Engineer: The target is the probable chemoreceptor glutamine deamidase CheD from Haloarculaceae: MAALPAESDTSERIKVSIADYAVAEAGTISTSGLGSCLGLAIYDPEAGVSALVHPMLPRRDGNDDRPPERFVDSGIDVVVDALLEHGASKASLRAKIAGGAAVVDFGSDDGDSIGDRNIEVAREELSDRGIELVGEEVGGDCGRTVKVDAATGDVNVSRTDGEETTL

The starting design is an 82-residue minibinder: QSLREAYLEGFRELRALLGPDGGLQESFPRKMQEVYERIARERGAEAAIRFTSFMSALAYELGPRLKSMSDEAFLEYLREFQ

Predicted structure:
């Protein structure tokens, strides 16, 4: 009877907390609790490596005394750097995003929701970096959970209303 | 414990982890995850998602001033939210 590996999680399941990230070549990278926050997956399908980051805030100001993964713009840079360290090629990177729901609205109009701002910044910053955004499951008013197949970059998005989408 | 009280408790725990200038300390995201899981367990995933979204919005709007936000101000913002 073959024993399971004692060192690693047999499911290769990596949970990404709020304002954190992970990079992997195998298993599932997941994050939950996506309301106005984004789950932002960047991957290299040729190298077989994926990253997931769960930023809370749209943009990092010029001051950099706060960890970059808390922000969409700098969070992209963090995971791109990590992907390159794991053998990815910048030219091969693709992205998928989920979240940005309007579950909280401080503003006086719909264009001011932090969820909308997160989505807008993600689109702008990915485009500025030449990273193709190939899938979105964003907006609305539902919470979401994201699961990334690290080897392929396939993304399953489960919504709190019971809907599931593969990106 | 009411949802309002759970949110205030979570707010207090997170505010306590902000640095002297209102900067997010290393433990802040870990605490956020902990509070999320607690609220989700006790009141459901929707309530927990609303809490983390609310806190993200506050952090975005107030930046460093979040450290000095009073319980009363938090509750006033929460009332406007609902």

How does it sit?

Analyst: Binder helix 2 lies against target S17, I18 and A19, while helix 3 runs past target G33 and S36 and meets V103, V104, F106 and I114. All structures and binding outcomes here are computational estimates, with nothing measured.

Engineer: What does A59->L do in helix 3, where alanine only grazes target L57?

Analyst: It ranks far better and becomes the incumbent. Leucine rests against target L57, probably filling space that alanine leaves empty. Elsewhere, binder Y7 gains a hydrogen bond to the target D105 backbone, and binder F28 meets target M56.

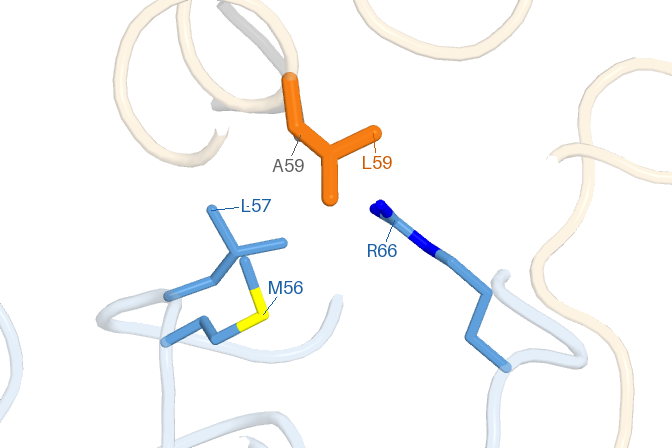
A59->L is shown near target M56, L57 and R66, with the old side chain gray, the new one orange and target residues blue. The close-ups each come from a single predicted structure, whose polar contacts are dashed; a bond that most other predictions lack is treated as absent in the text.

Engineer: And Q25->S? That loop residue's backbone hydrogen-bonds to target R70.

Analyst: The ranking hardly moves, so the incumbent stays. Serine keeps the bond, which presumably needs no particular side chain.

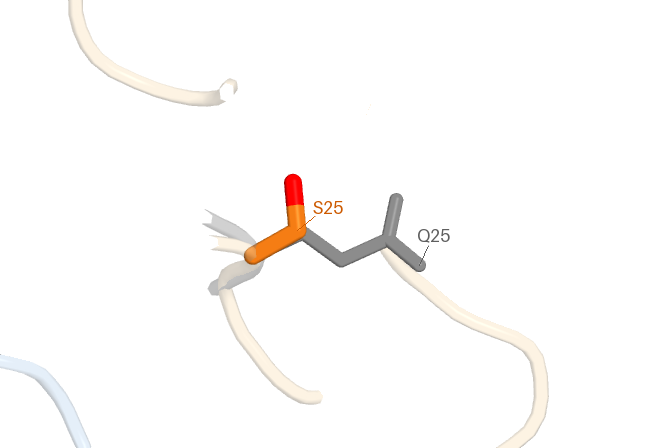
Q25->S is shown with no target residue near enough to draw.

Engineer: What about L59->I, changing the leucine against target L57?

Analyst: That ranks far worse. Isoleucine still meets target L57 and adds a backbone hydrogen bond to target R66, but binder Y7 and F28 lose their recent gains. Branching close to the backbone may suit this helix and space poorly.

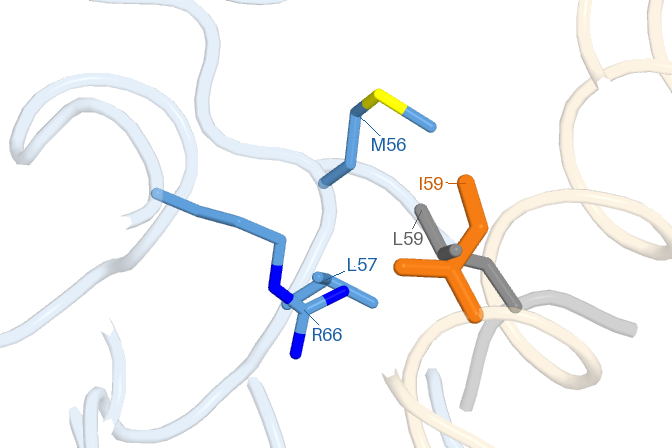
L59->I is shown beside target M56, L57 and R66.

Engineer: How does F28->Q/E46->Q fare? Binder F28 contacts target A19, M56 and R70, and binder E46 touches target T160.

Analyst: The pair is predicted to weaken binding greatly. Binder Q46 hydrogen-bonds to target T160 and the D141 backbone, but binder Q28 merely brushes target R70. Lost aromatic packing is a plausible cause, though neither edit is isolated.

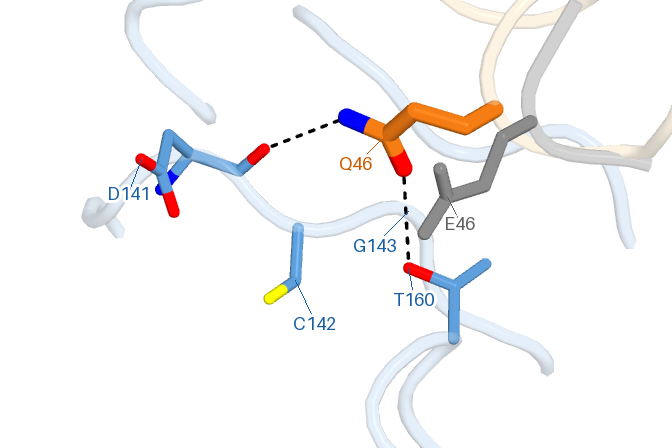
E46->Q is shown with target D141, C142, G143 and T160.

Engineer: Binder S56 lightly touches target S36, C37, M56, L57 and I114. What happens with S56->R?

Analyst: It ranks far worse, and no reliable bound arrangement emerges. Arginine is probably too large for such an enclosed spot.

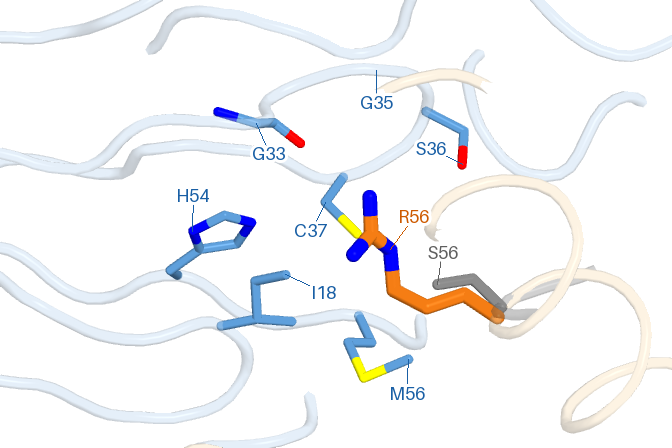
The S56->R variant is laid onto the earlier design's pose, near target S36, C37 and M56.

Engineer: And F28->R/S53->D? It changes the ring on target A19, M56 and R70, plus the serine hydrogen-bonded to the target S36 backbone.

Analyst: This variant ranks far worse and cannot be placed with confidence. Burying either new charge could be costly, but their effects cannot be separated.

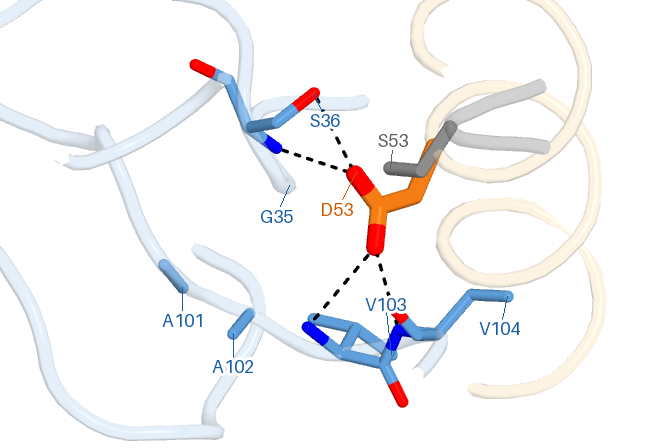
S53->D is shown with target G35, S36, V103 and V104.

Engineer: In helix 5, binder F81 lies against target F106 and G107. What does F81->Y do?

Analyst: It is predicted to weaken binding. Tyrosine contacts target V104 and F106, while binder Y7 loses its hydrogen bond and binder F28 leaves target M56 and R70. Accommodating the hydroxyl may shift the binder.

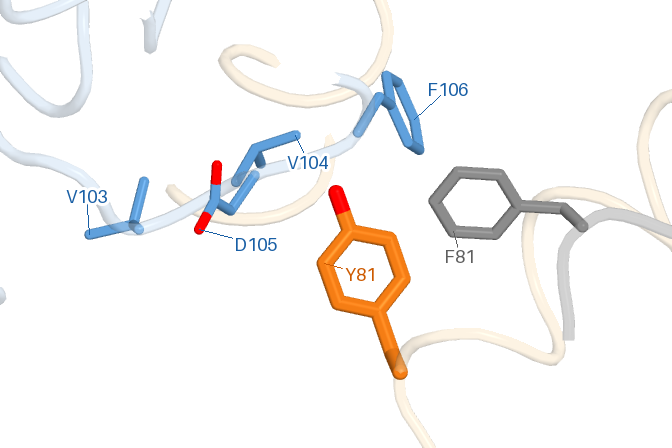
F81->Y is shown near target V104 and F106, with the old binder laid onto the new pose.

Engineer: What about L24->T, where the loop leucine leans on target R70?

Analyst: It ranks better and joins A59->L in the incumbent. Threonine contacts target D65 and R66, the binder G23 backbone hydrogen-bonds to target R70, and binder L59 reaches target M56. A smaller, polar residue may let the loop settle against this charged patch.

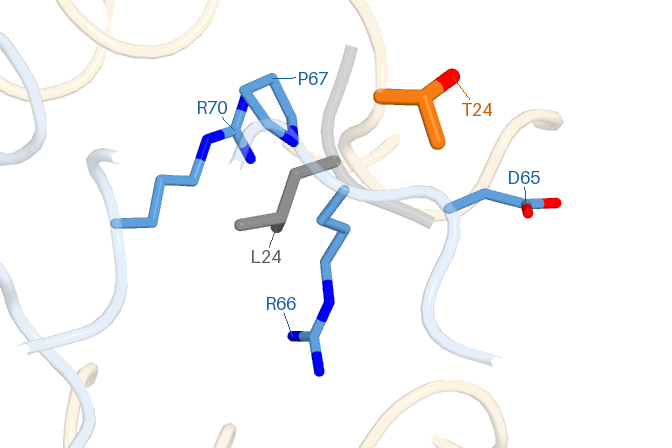
L24->T is shown among target D65, R66, P67 and R70.

Engineer: Binder R50 hydrogen-bonds to the target V103 backbone. How does R50->E compare?

Analyst: Predicted binding weakens sharply, leaving no dependable pose. Glutamate cannot donate a hydrogen bond to a backbone carbonyl as arginine can, which may explain the loss.

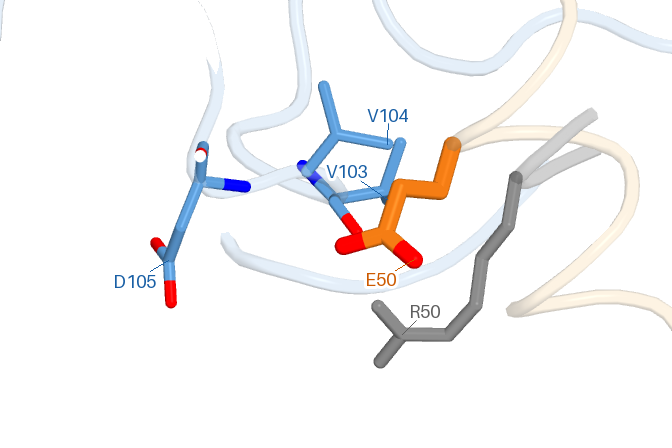
The R50->E variant is laid onto the earlier design's pose, beside target V103, V104 and D105.

Engineer: And F54->S, at a ring that contacts target F106?

Analyst: It ranks worse. Serine only skims target V104, and binder Y7 stops packing against target F106. This hydrophobic patch probably needs more cover than serine offers.

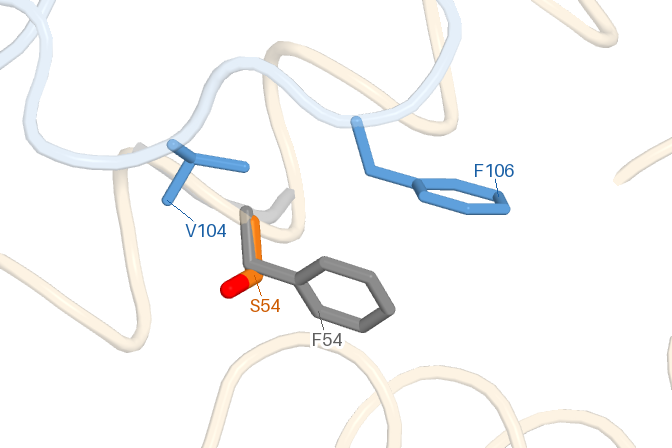
F54->S is shown next to target V104 and F106.

Engineer: Binder Y7, in helix 1, touches target F106 and hydrogen-bonds to the target D105 backbone. What of Y7->F?

Analyst: The variant ranks far worse. Phenylalanine makes no lasting target contact, and binder G23 and T24 also lose contacts. The hydroxyl appears to anchor the ring at the interface.

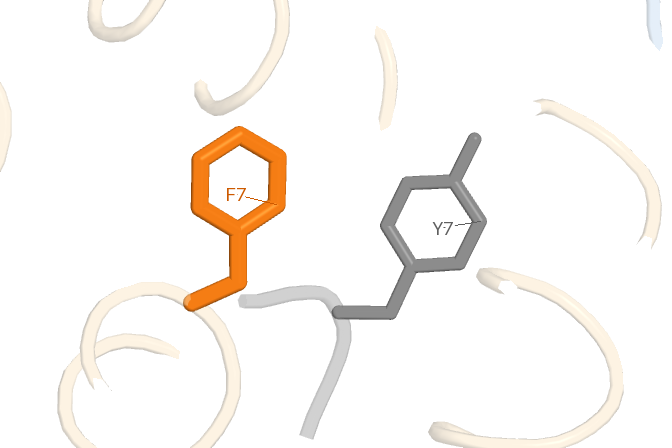
Y7->F is shown with the old binder laid onto the new pose and no target residue near enough to draw.

Engineer: Binder A57 also touches target F106. What does A57->I give?

Analyst: It ranks about level, so alanine stays. Isoleucine reaches target V104 as well as F106, but the added contact brings no predicted benefit.

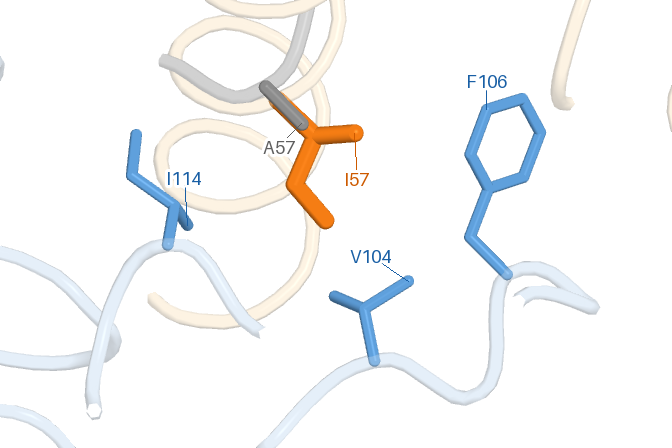
A57->I is shown with target V104, F106 and I114.

Engineer: How about Q33->H? The glutamine rests on target S17 and hydrogen-bonds to the target I18 backbone.

Analyst: Binding is predicted to weaken. Histidine keeps the packing but drops the bond, perhaps because its ring cannot match glutamine's reach and angle.

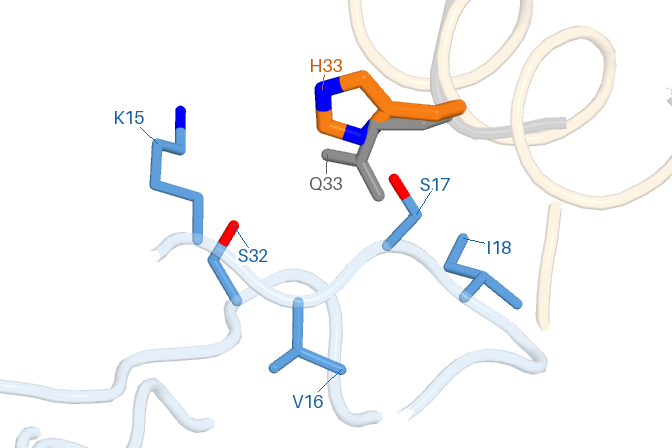
Q33->H is shown near target V16, S17 and I18.

Engineer: What about A57->M/Y60->W? The alanine touches target F106, and the tyrosine lies on target P58 and I114.

Analyst: Together they rank better, and both enter the incumbent. Methionine stays on target F106, while tryptophan spans target P58, I114 and R117. Larger side chains may cover these surfaces more fully, although neither edit can take the credit alone.

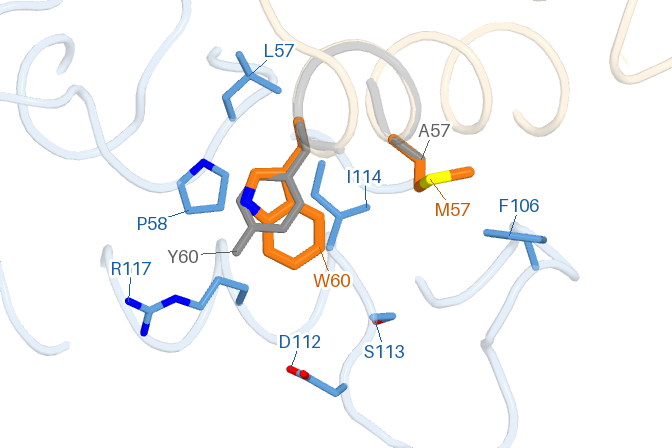
A57->M/Y60->W is shown with target P58, F106, I114 and R117.

Engineer: And G23->L/W60->N? The glycine backbone hydrogen-bonds to target R70, and the tryptophan covers target P58, I114 and R117.

Analyst: That ranks far worse. Leucine touches target R66 and loses the backbone bond, asparagine contacts target L57 and I114, and binder Y7 and F28 lose packing. A less flexible loop, the missing ring, or both could be responsible.

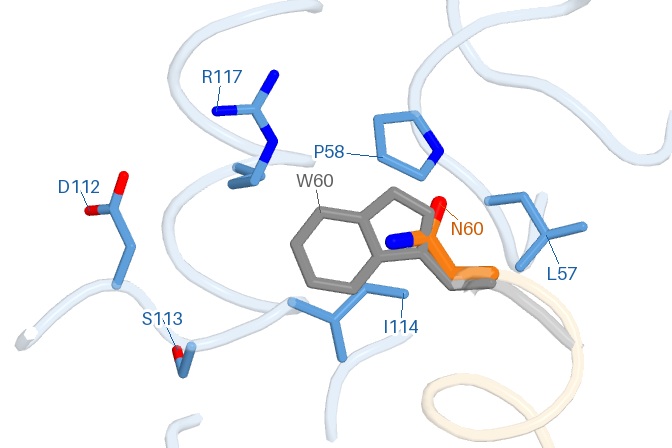
W60->N is shown among target L57, P58, I114 and R117.

Engineer: Which design ranks best overall?

Analyst: The one carrying L24->T/A57->M/A59->L/Y60->W, which ranks far better than the start and has a confidently predicted interface: QSLREAYLEGFRELRALLGPDGGTQESFPRKMQEVYERIARERGAEAAIRFTSFMSMLLWELGPRLKSMSDEAFLEYLREFQ

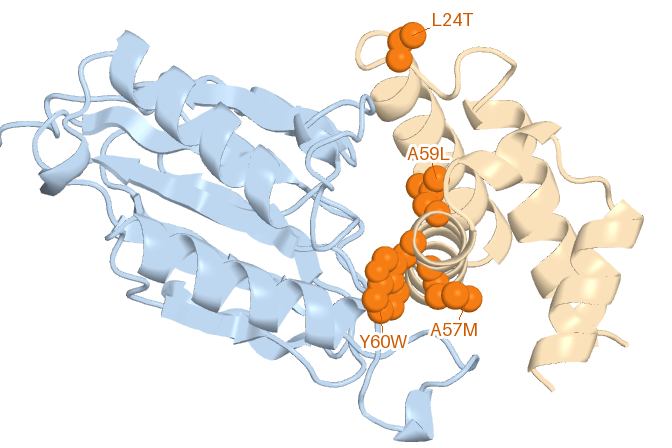
The final complex shows the target in pale blue and the binder in pale orange, with side chains that differ from the start as orange spheres.

Engineer: What does this target want from a binder?

Analyst: The predictions favor well-fitted hydrophobic cover. Against target M56 and L57, binder position 59 prefers leucine to alanine or isoleucine. Around target V104 and F106, they favor phenylalanine at binder positions 54 and 81. Binder F28, M57 and W60 also supply packing, though their support comes from paired edits.

They also favor side chains that hydrogen-bond to the target backbone: binder Y7 to target D105, Q33 to target I18, R50 to target V103 and, less certainly, S53 to target S36. In the binder loop near target R70, threonine is preferred to leucine at 24, and glycine may matter at 23.

The predictions argue against removing those hydrogen-bond donors, reversing the charge at binder position 50, crowding arginine into binder position 56, or trading interface rings for smaller polar side chains.